Q: The target is a bacterial HEPN AbiU2-like domain-containing protein.

Target sequence: MDFISHKFHGSFDSYQNLDEINFSIIPTGLKKLSFFEDDVFLGMQAMNVGLVDQLITQYEYTLLREYNEIERTPDSTMAVSALSQMWIYAVYEVLRMWRDRKFEFEKLQRNGGIKPKISSMVDDPQNLTVEIRKEQMLRFQNDAKYRERINNVWDGIEEIFRAIELLRINLAKHCAPGKDNIIPRSPGYARINDWCGAMDYQLIDKNKNYTEIDGDRYYTYLNRRDIADALRNFIIGFSD

Starting binder: DDDDFDDFFDDDDDDGPEGDARRMRAILFVLEFSGPALLALEESGDRELMEEFMEVLAEFLELAARFFRDLARR

Folding the sequences together gives this model.
Amino acid sequence: MDFISHKFHGSFDSYQNLDEINFSIIPTGLKKLSFFEDDVFLGMQAMNVGLVDQLITQYEYTLLREYNEIERTPDSTMAVSALSQMWIYAVYEVLRMWRDRKFEFEKLQRNGGIKPKISSMVDDPQNLTVEIRKEQMLRFQNDAKYRERINNVWDGIEEIFRAIELLRINLAKHCAPGKDNIIPRSPGYARINDWCGAMDYQLIDKNKNYTEIDGDRYYTYLNRRDIADALRNFIIGFSD
Amino acid sequence: DDDDFDDFFDDDDDDGPEGDARRMRAILFVLEFSGPALLALEESGDRELMEEFMEVLAEFLELAARFFRDLARR
Repeated sequence: MDFISHKFHGSFDSYQNLDEINFSIIPTGLKKLSFFEDDVFLGMQAMNVGLVDQLITQYEYTLLREYNEIERTPDSTMAVSALSQMWIYAVYEVLRMWRDRKFEFEKLQRNGGIKPKISSMVDDPQNLTVEIRKEQMLRFQNDAKYRERINNVWDGIEEIFRAIELLRINLAKHCAPGKDNIIPRSPGYARINDWCGAMDYQLIDKNKNYTEIDGDRYYTYLNRRDIADALRNFIIGFSD
Repeated sequence: DDDDFDDFFDDDDDDGPEGDARRMRAILFVLEFSGPALLALEESGDRELMEEFMEVLAEFLELAARFFRDLARR
């Protein structure tokens, strides 16, 4: 988890000012990913979360300005937080749908199941997504460059997906220990980020040693804006 | 139990009850987020992105309409 580990090691990502953010990157970049580019049911959802990022980011900066002016929690905080939580769940679903299709195709190919699956899928003139899915399966089976691109996308977004999983678990007030050393802390410790206005949720690395001599405790914050910025950075880097 | 990751996603056929549920969820998702997306586009003034959004939305709505007609026949 290089994305999450980076936040623990004292390197700070700076948050761009609102007018420096290119909000077209996420919606257009997500729409162009494999699976999303030719399946409009998936691609529309991806484009929607990318577009809504702009609106919520603007609300977060408005919230931050108000917070600095009145030096207490603004009345709008709960509404902005609710919208941010909805966006986090929505992005989780979009990335999960992409991951699930990748894993489905890999499982079918591993088991020799692509051709039988395609043969079992009934063509429907009123459901063109069946035809698109068949075409994707055939391409996955027969086109090594297509599979390589899909693997490269997963390599770039897997860490972002893990980070969203941590936020989703925290927001659902559910802890799933045992797989990761990093644990989301209770939502009651959330705070408005001083630089971008997003709600910061605390993470603790339970493998960090603590001694009274060192006084070392390792915790960090993760927020919606971190996810949006990581998506933008991935899309920019992947296009190169 | 608590493990949401499972091996059962291979039961998702586009023409079965679970495939219908996925398409209905996609339609509901788009209805929920298209209003805010339009607001973002109006505030940005990005004509090229607005045109792309409208083309994708039009294609989505055409397929959604076909899905609803198919459900009505069942």

A: Every gain, loss or lack of change described here, like every structure, is a computational estimate rather than a measurement.

Q: The first mutant changes the binder's V to T at position 30 and L to V at position 63. V30, in helix 1, touches target M44, and L63, in helix 2, rests on target V40, F41 and L128. What happens?

A: The pair is predicted to be deleterious, so the starting design remains the baseline. The mutant cannot be placed reliably on the target. Both edits reduce nonpolar surface, which may loosen the fit against this hydrophobic patch.

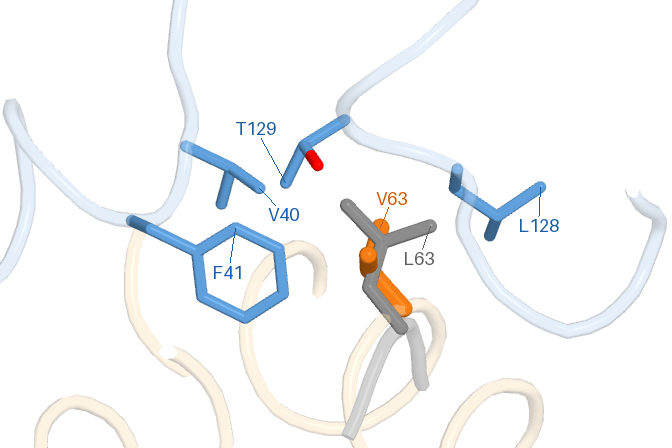
L to V at position 63 beside target V40, F41 and L128, with the old side chain gray, the new one orange and target residues blue. Throughout, dashed lines are the polar contacts of just the one model drawn; the discussion ignores those that don't recur across predictions.

Q: What about E to T at position 32 with F to M at position 33? E32 lies against target M86, and F33 against target N48, V52 and A90.

A: This is computed to be unfavorable. No dependable binding arrangement emerges, so contacts cannot show which edit is responsible.

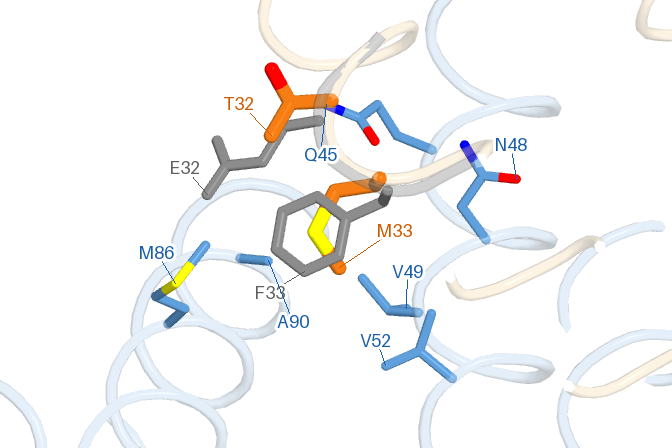
E to T at position 32 and F to M at position 33, near target N48, V52, M86 and A90.

Q: Suppose F to M at position 33 comes with P to L at position 36 and L to Q at position 41? P36 only grazes target V52 and L55, while L41 touches target L51.

A: That is predicted to be strongly beneficial and becomes the baseline. M33 and Q41 keep their predecessors' partners, L36 nestles against target V52, L55 and L83, and the backbone of binder V30 gains a hydrogen bond to target N48. Leucine plausibly fills a hydrophobic space and suits the helix better than proline, though its contribution is not isolated.

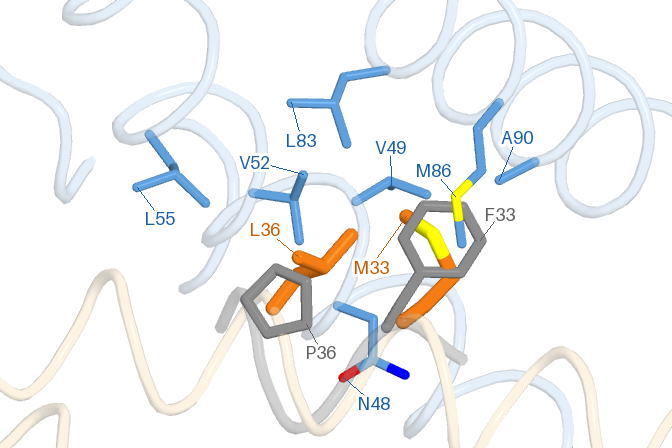
F to M at position 33 and P to L at position 36, among target N48, V52, L55, L83 and A90.

Q: How about Q to L at position 41 and D to R at position 70? Q41 touches target L51, and D70 now hydrogen-bonds to target Q126.

A: The pair is computed to be favorable, and both edits enter the baseline. The new residues keep those same contacts. Leucine may suit the nonpolar target L51 better, and arginine removes a negative charge from the vicinity of target D124.

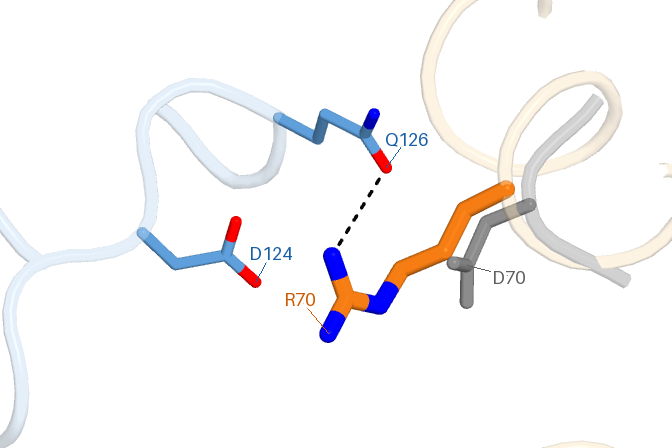
D to R at position 70, beside target D124 and Q126.

Q: And M to F at position 33, R to N at position 70 and L to A at position 71? M33 meets target N48, V52, M86 and A90, R70 hydrogen-bonds to target Q126, and L71 has no consistent partner.

A: Together they are predicted to be deleterious. F33 additionally reaches target V49 and W87, but binder F29 loses target M86 and Y89, and N70 lacks the hydrogen bond. The rigid ring may gain contacts at a neighbor's expense.

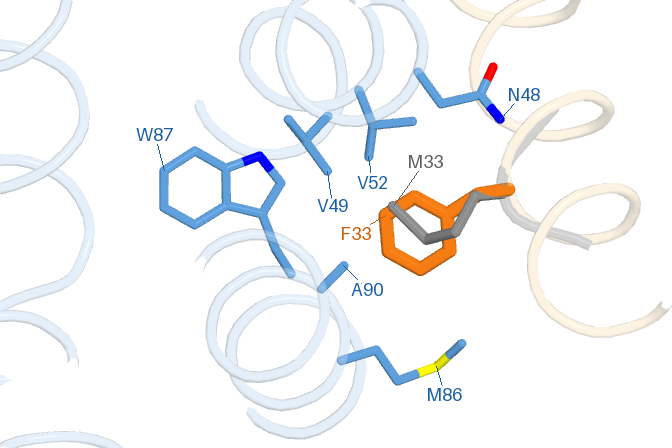
M to F at position 33, among target N48, V49, V52, M86, W87 and A90.

Q: What follows from F to N at position 8 and F to R at position 60? F8, in the binder's loop, touches target K107, and F60 covers target V40, F41 and M44.

A: The result is computed to be strongly unfavorable, with no trustworthy placement of the binder. A likely cause is putting a charge where an aromatic ring covers a nonpolar patch.

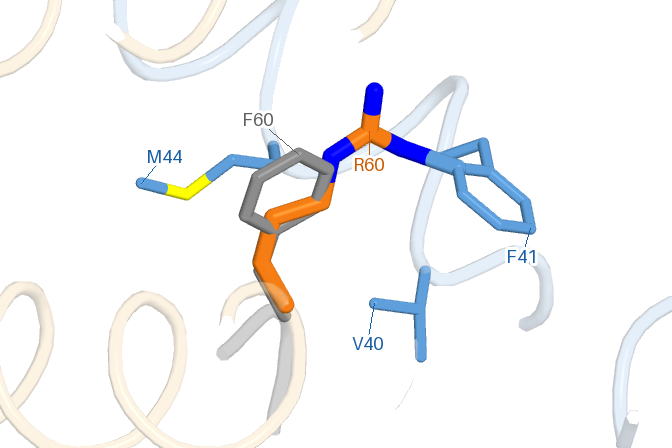
F to R at position 60, against target V40, F41 and M44.

Q: Take F to H at position 53 with V to E at position 56. F53 sits on target M44, M47 and L51, and V56 on target K31, M44 and M47. How does that fare?

A: It is predicted to be highly deleterious. H53 hydrogen-bonds to target N48 and E56 forms a salt bridge with target K31, but the binder shifts and position 53 loses its hydrophobic contacts. The polar links apparently cannot replace that packing.

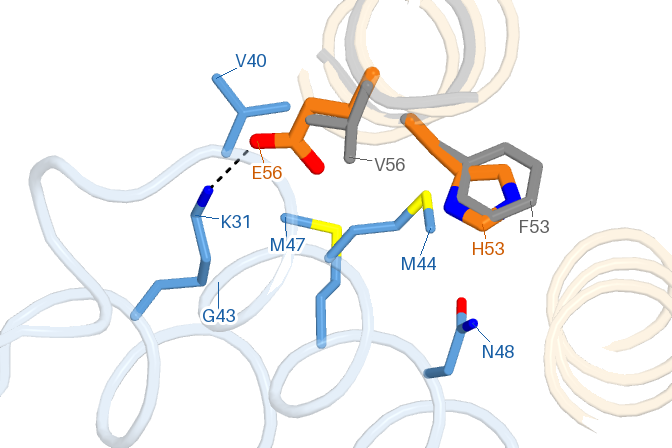
F to H at position 53 and V to E at position 56 near target K31, M44, M47 and N48, with the old binder overlaid on the new pose.

Q: What about S to L at position 34 and E to I at position 59? S34 hydrogen-bonds to target N48, and E59 touches target V40.

A: This mutant is computed to be very unfavorable. I59 still meets target V40, but L34 only brushes target M44 and N48. Leucine cannot make the side-chain hydrogen bond, suggesting that a small polar residue fits better here.

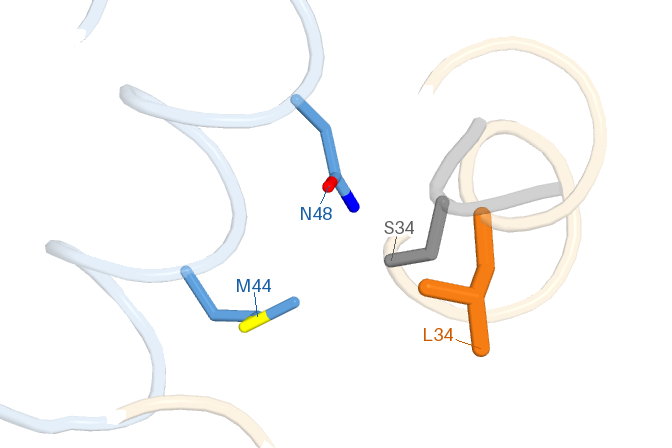
S to L at position 34, beside target M44 and N48.

Q: And M to F at position 33, E to Q at position 43 and E to R at position 59? M33 lies among target N48, V52, M86 and A90, E43 skims target L55 and Q58, and E59 meets target V40.

A: The combination is predicted to be strongly deleterious. The modelled complex is too uncertain for contacts to explain why.

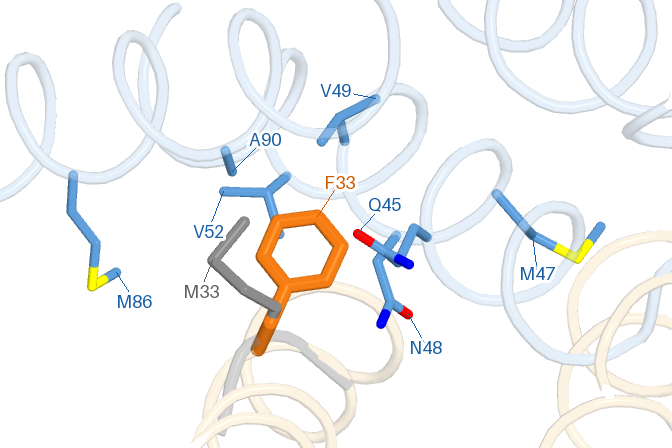
M to F at position 33 near target N48, V52, M86 and A90, with the mutant overlaid on the baseline's pose.

Q: What if V to E at position 56 is paired with F to L at position 8? V56 touches target K31, M44 and M47, and F8 touches target K107.

A: That is computed to be unfavorable. E56 keeps valine's partners, adds target G43 and forms a salt bridge with target K31, while L8 merely grazes target R96. The cost could come from the lost loop contact or from holding a carboxylate beside methionines.

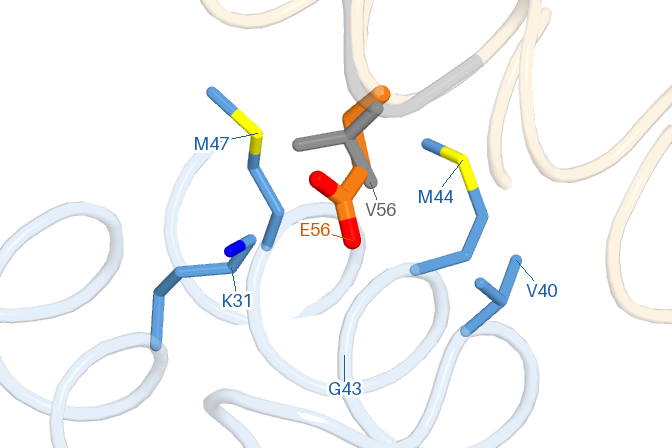
V to E at position 56, near target K31, G43, M44 and M47.

Q: Consider F to Y at position 8, D to Q at position 11 and F to R at position 60. F8 meets target K107, D11 forms a salt bridge with target R133, and F60 covers target V40, F41 and M44. What is expected?

A: These edits are predicted to be highly deleterious. The binder moves, and neither Y8 nor Q11 holds a lasting contact. R60 stays on the same patch and hydrogen-bonds to the backbone of target V40, yet is probably a poor substitute for phenylalanine. The loop losses may also contribute.

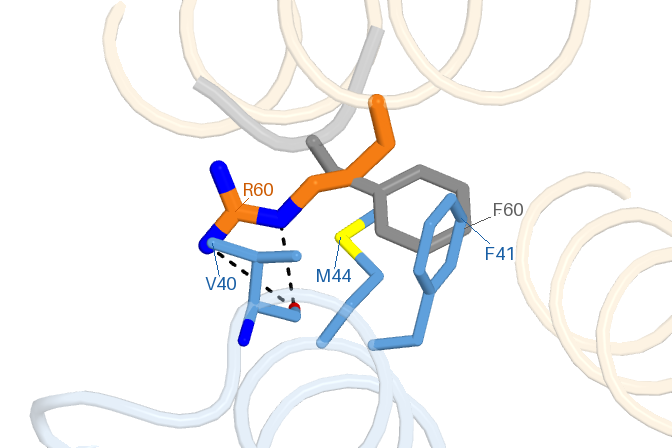
F to R at position 60, beside target V40, F41 and M44.

Q: How about F to N at position 5, E to F at position 52 and F to G at position 53? F5 has no regular partner, E52 touches target M47, and F53 contacts target M44, M47 and L51.

A: The set is computed to be strongly unfavorable, and the binder finds no reliable position. Glycine removes a large hydrophobic side chain and tends to destabilize helices, making it the likeliest of the three causes.

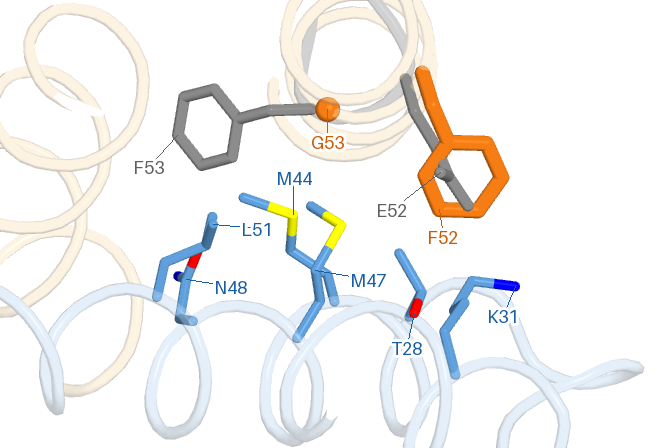
E to F at position 52 and F to G at position 53, near target K31, M44, M47 and L51.

Q: What about E to Q at position 43 with V to R at position 56? E43 skims target L55 and Q58, and V56 rests on target K31, M44 and M47.

A: This pair is predicted to be beneficial and is carried into the baseline. Q43 remains peripheral, and R56 lies against target M47 and K31, despite sharing the lysine's charge. Those contacts do not readily explain the gain. It may arise in helix 1, where binder E32, M33 and L36 pick up target M86, Q45 and L83, respectively.

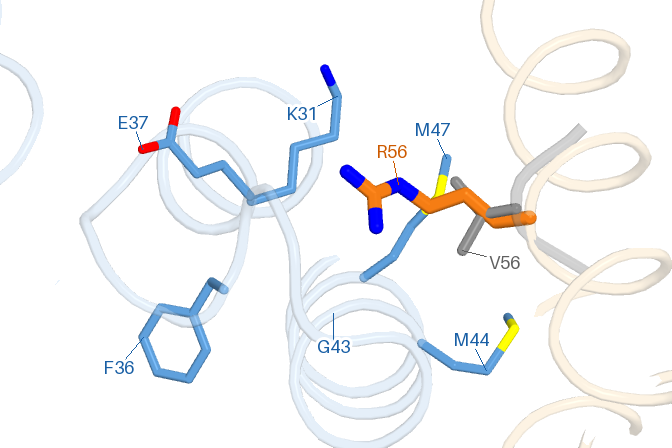
V to R at position 56, near target K31, E37, M44 and M47.

Q: And F to Y at position 53 with R to T at position 66? F53 covers target M44, M47 and L51, while R66 leans on target Q126 and L128.

A: The effect is predicted to be neutral, so the baseline stands. Y53 preserves the ring's packing and adds a hydrogen bond to target N48, whereas T66 hardly reaches target Q126. A gain and a loss may cancel, or both may matter little.

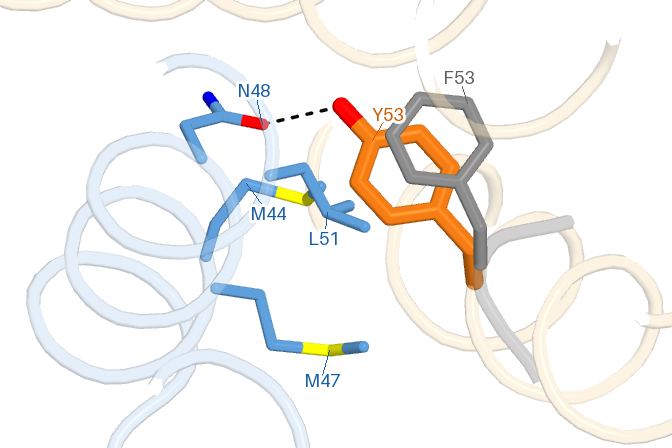
F to Y at position 53, among target M44, M47, N48 and L51.

Q: What happens with A to F at position 37 and R to Q at position 66? A37 sits against target N48 and L51, and R66 against target Q126 and L128.

A: This is computed to be very unfavorable, with no well-defined complex. Since alanine already reaches the target, there is probably no room for a ring.

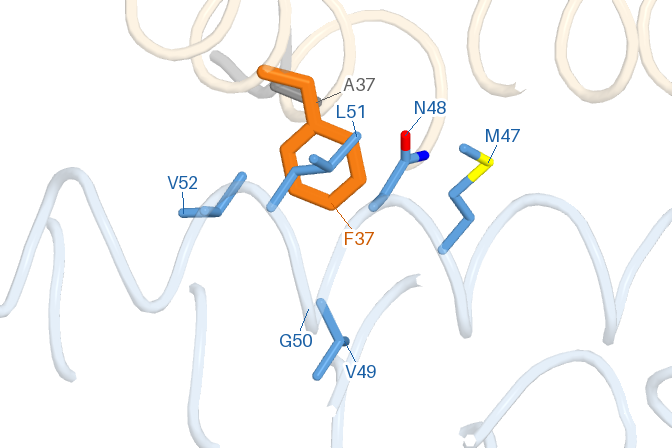
A to F at position 37 near target N48 and L51, with the mutant overlaid on the baseline's pose.

Q: How do M to F at position 33 and R to V at position 56 fare? M33 now touches target Q45, N48, V49, V52 and A90, and R56 touches target K31 and M47.

A: Restoring these starting residues is predicted to be deleterious. V56 regains target M44 and F33 reaches target M86 and W87, but the binder shifts, and its F29 and E32 both lose target M86. Again, the ring may displace its neighbors.

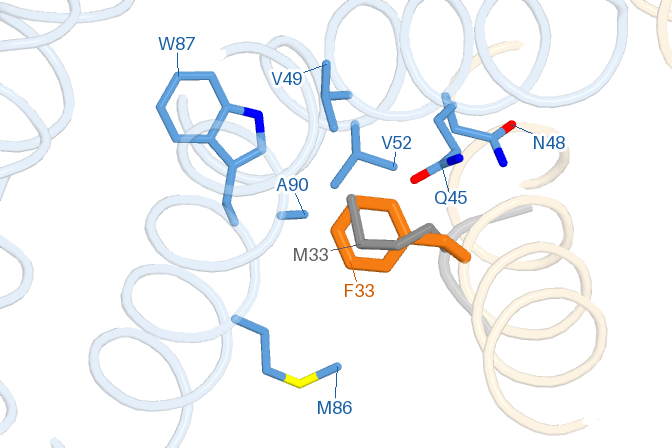
M to F at position 33, among target Q45, N48, V52, M86 and W87.

Q: What about V to T at position 30, R to V at position 56 and R to N at position 70? V30 contacts target F41, M44 and Q45, with a backbone hydrogen bond to target N48. R56 meets target K31 and M47, and R70 now only brushes target D124 and Q126.

A: The mutant is computed to be unfavorable. T30 keeps the backbone bond and adds a hydrogen bond to target Q45, but loses target F41. V56 regains target M44, and N70 stays marginal. Reduced hydrophobic contact at position 30 or the loss of either arginine could be responsible.

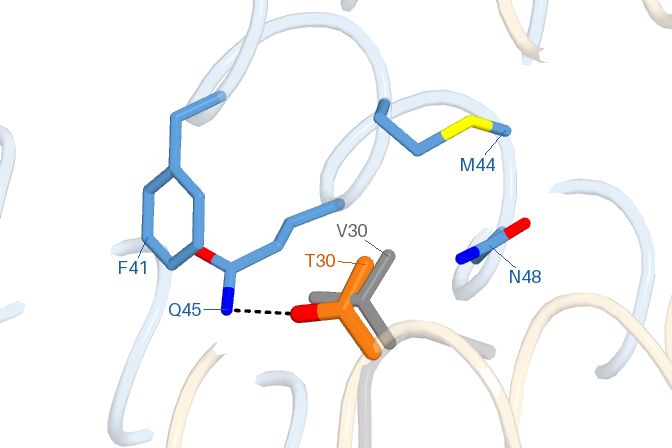
V to T at position 30, beside target F41, M44, Q45 and N48.

Q: Which design is best overall?

A: It is the baseline carrying F to M at position 33, P to L at position 36, E to Q at position 43, V to R at position 56 and D to R at position 70. Together these edits are predicted to be strongly beneficial relative to the start, and the interface is modelled with confidence.

Final binder: DDDDFDDFFDDDDDDGPEGDARRMRAILFVLEMSGLALLALEQSGDRELMEEFMERLAEFLELAARFFRRLARR

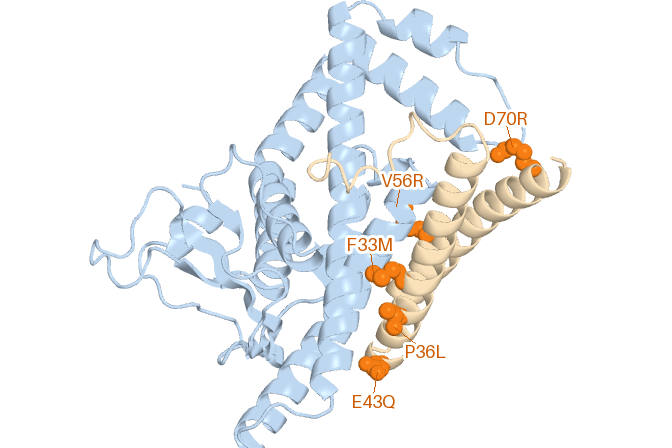
The whole final complex, with the target pale blue, the binder pale orange and side chains that differ from the start as orange spheres.

Q: What does this target want from a binder?

A: The predictions favor two helices with a largely hydrophobic face, although the edits come in groups and individual preferences remain inferences. In helix 1, that means F29 against target M86, Y89 and A90, nonpolar V30 against target F41 and M44, flexible methionine at 33, and leucines at 36 and 41. Target N48 appears to suit small neighbors: S34 for a hydrogen bond and A37 for a close fit.

In helix 2, they favor phenylalanine or tyrosine at 53 over target M44, M47 and L51, and phenylalanine at 60 over target V40, F41 and M44. Arginines at 56 and 70 accompany predicted gains. Outside the helices, binder D6 and D7 form modelled salt bridges with target R168 and R96.

The predictions argue against bulk at 34 or 37, a return to phenylalanine at 33, histidine or glycine at 53, glutamate at 56 and arginine at 60. On this surface, a new hydrogen bond or salt bridge is not expected to make up for lost hydrophobic packing.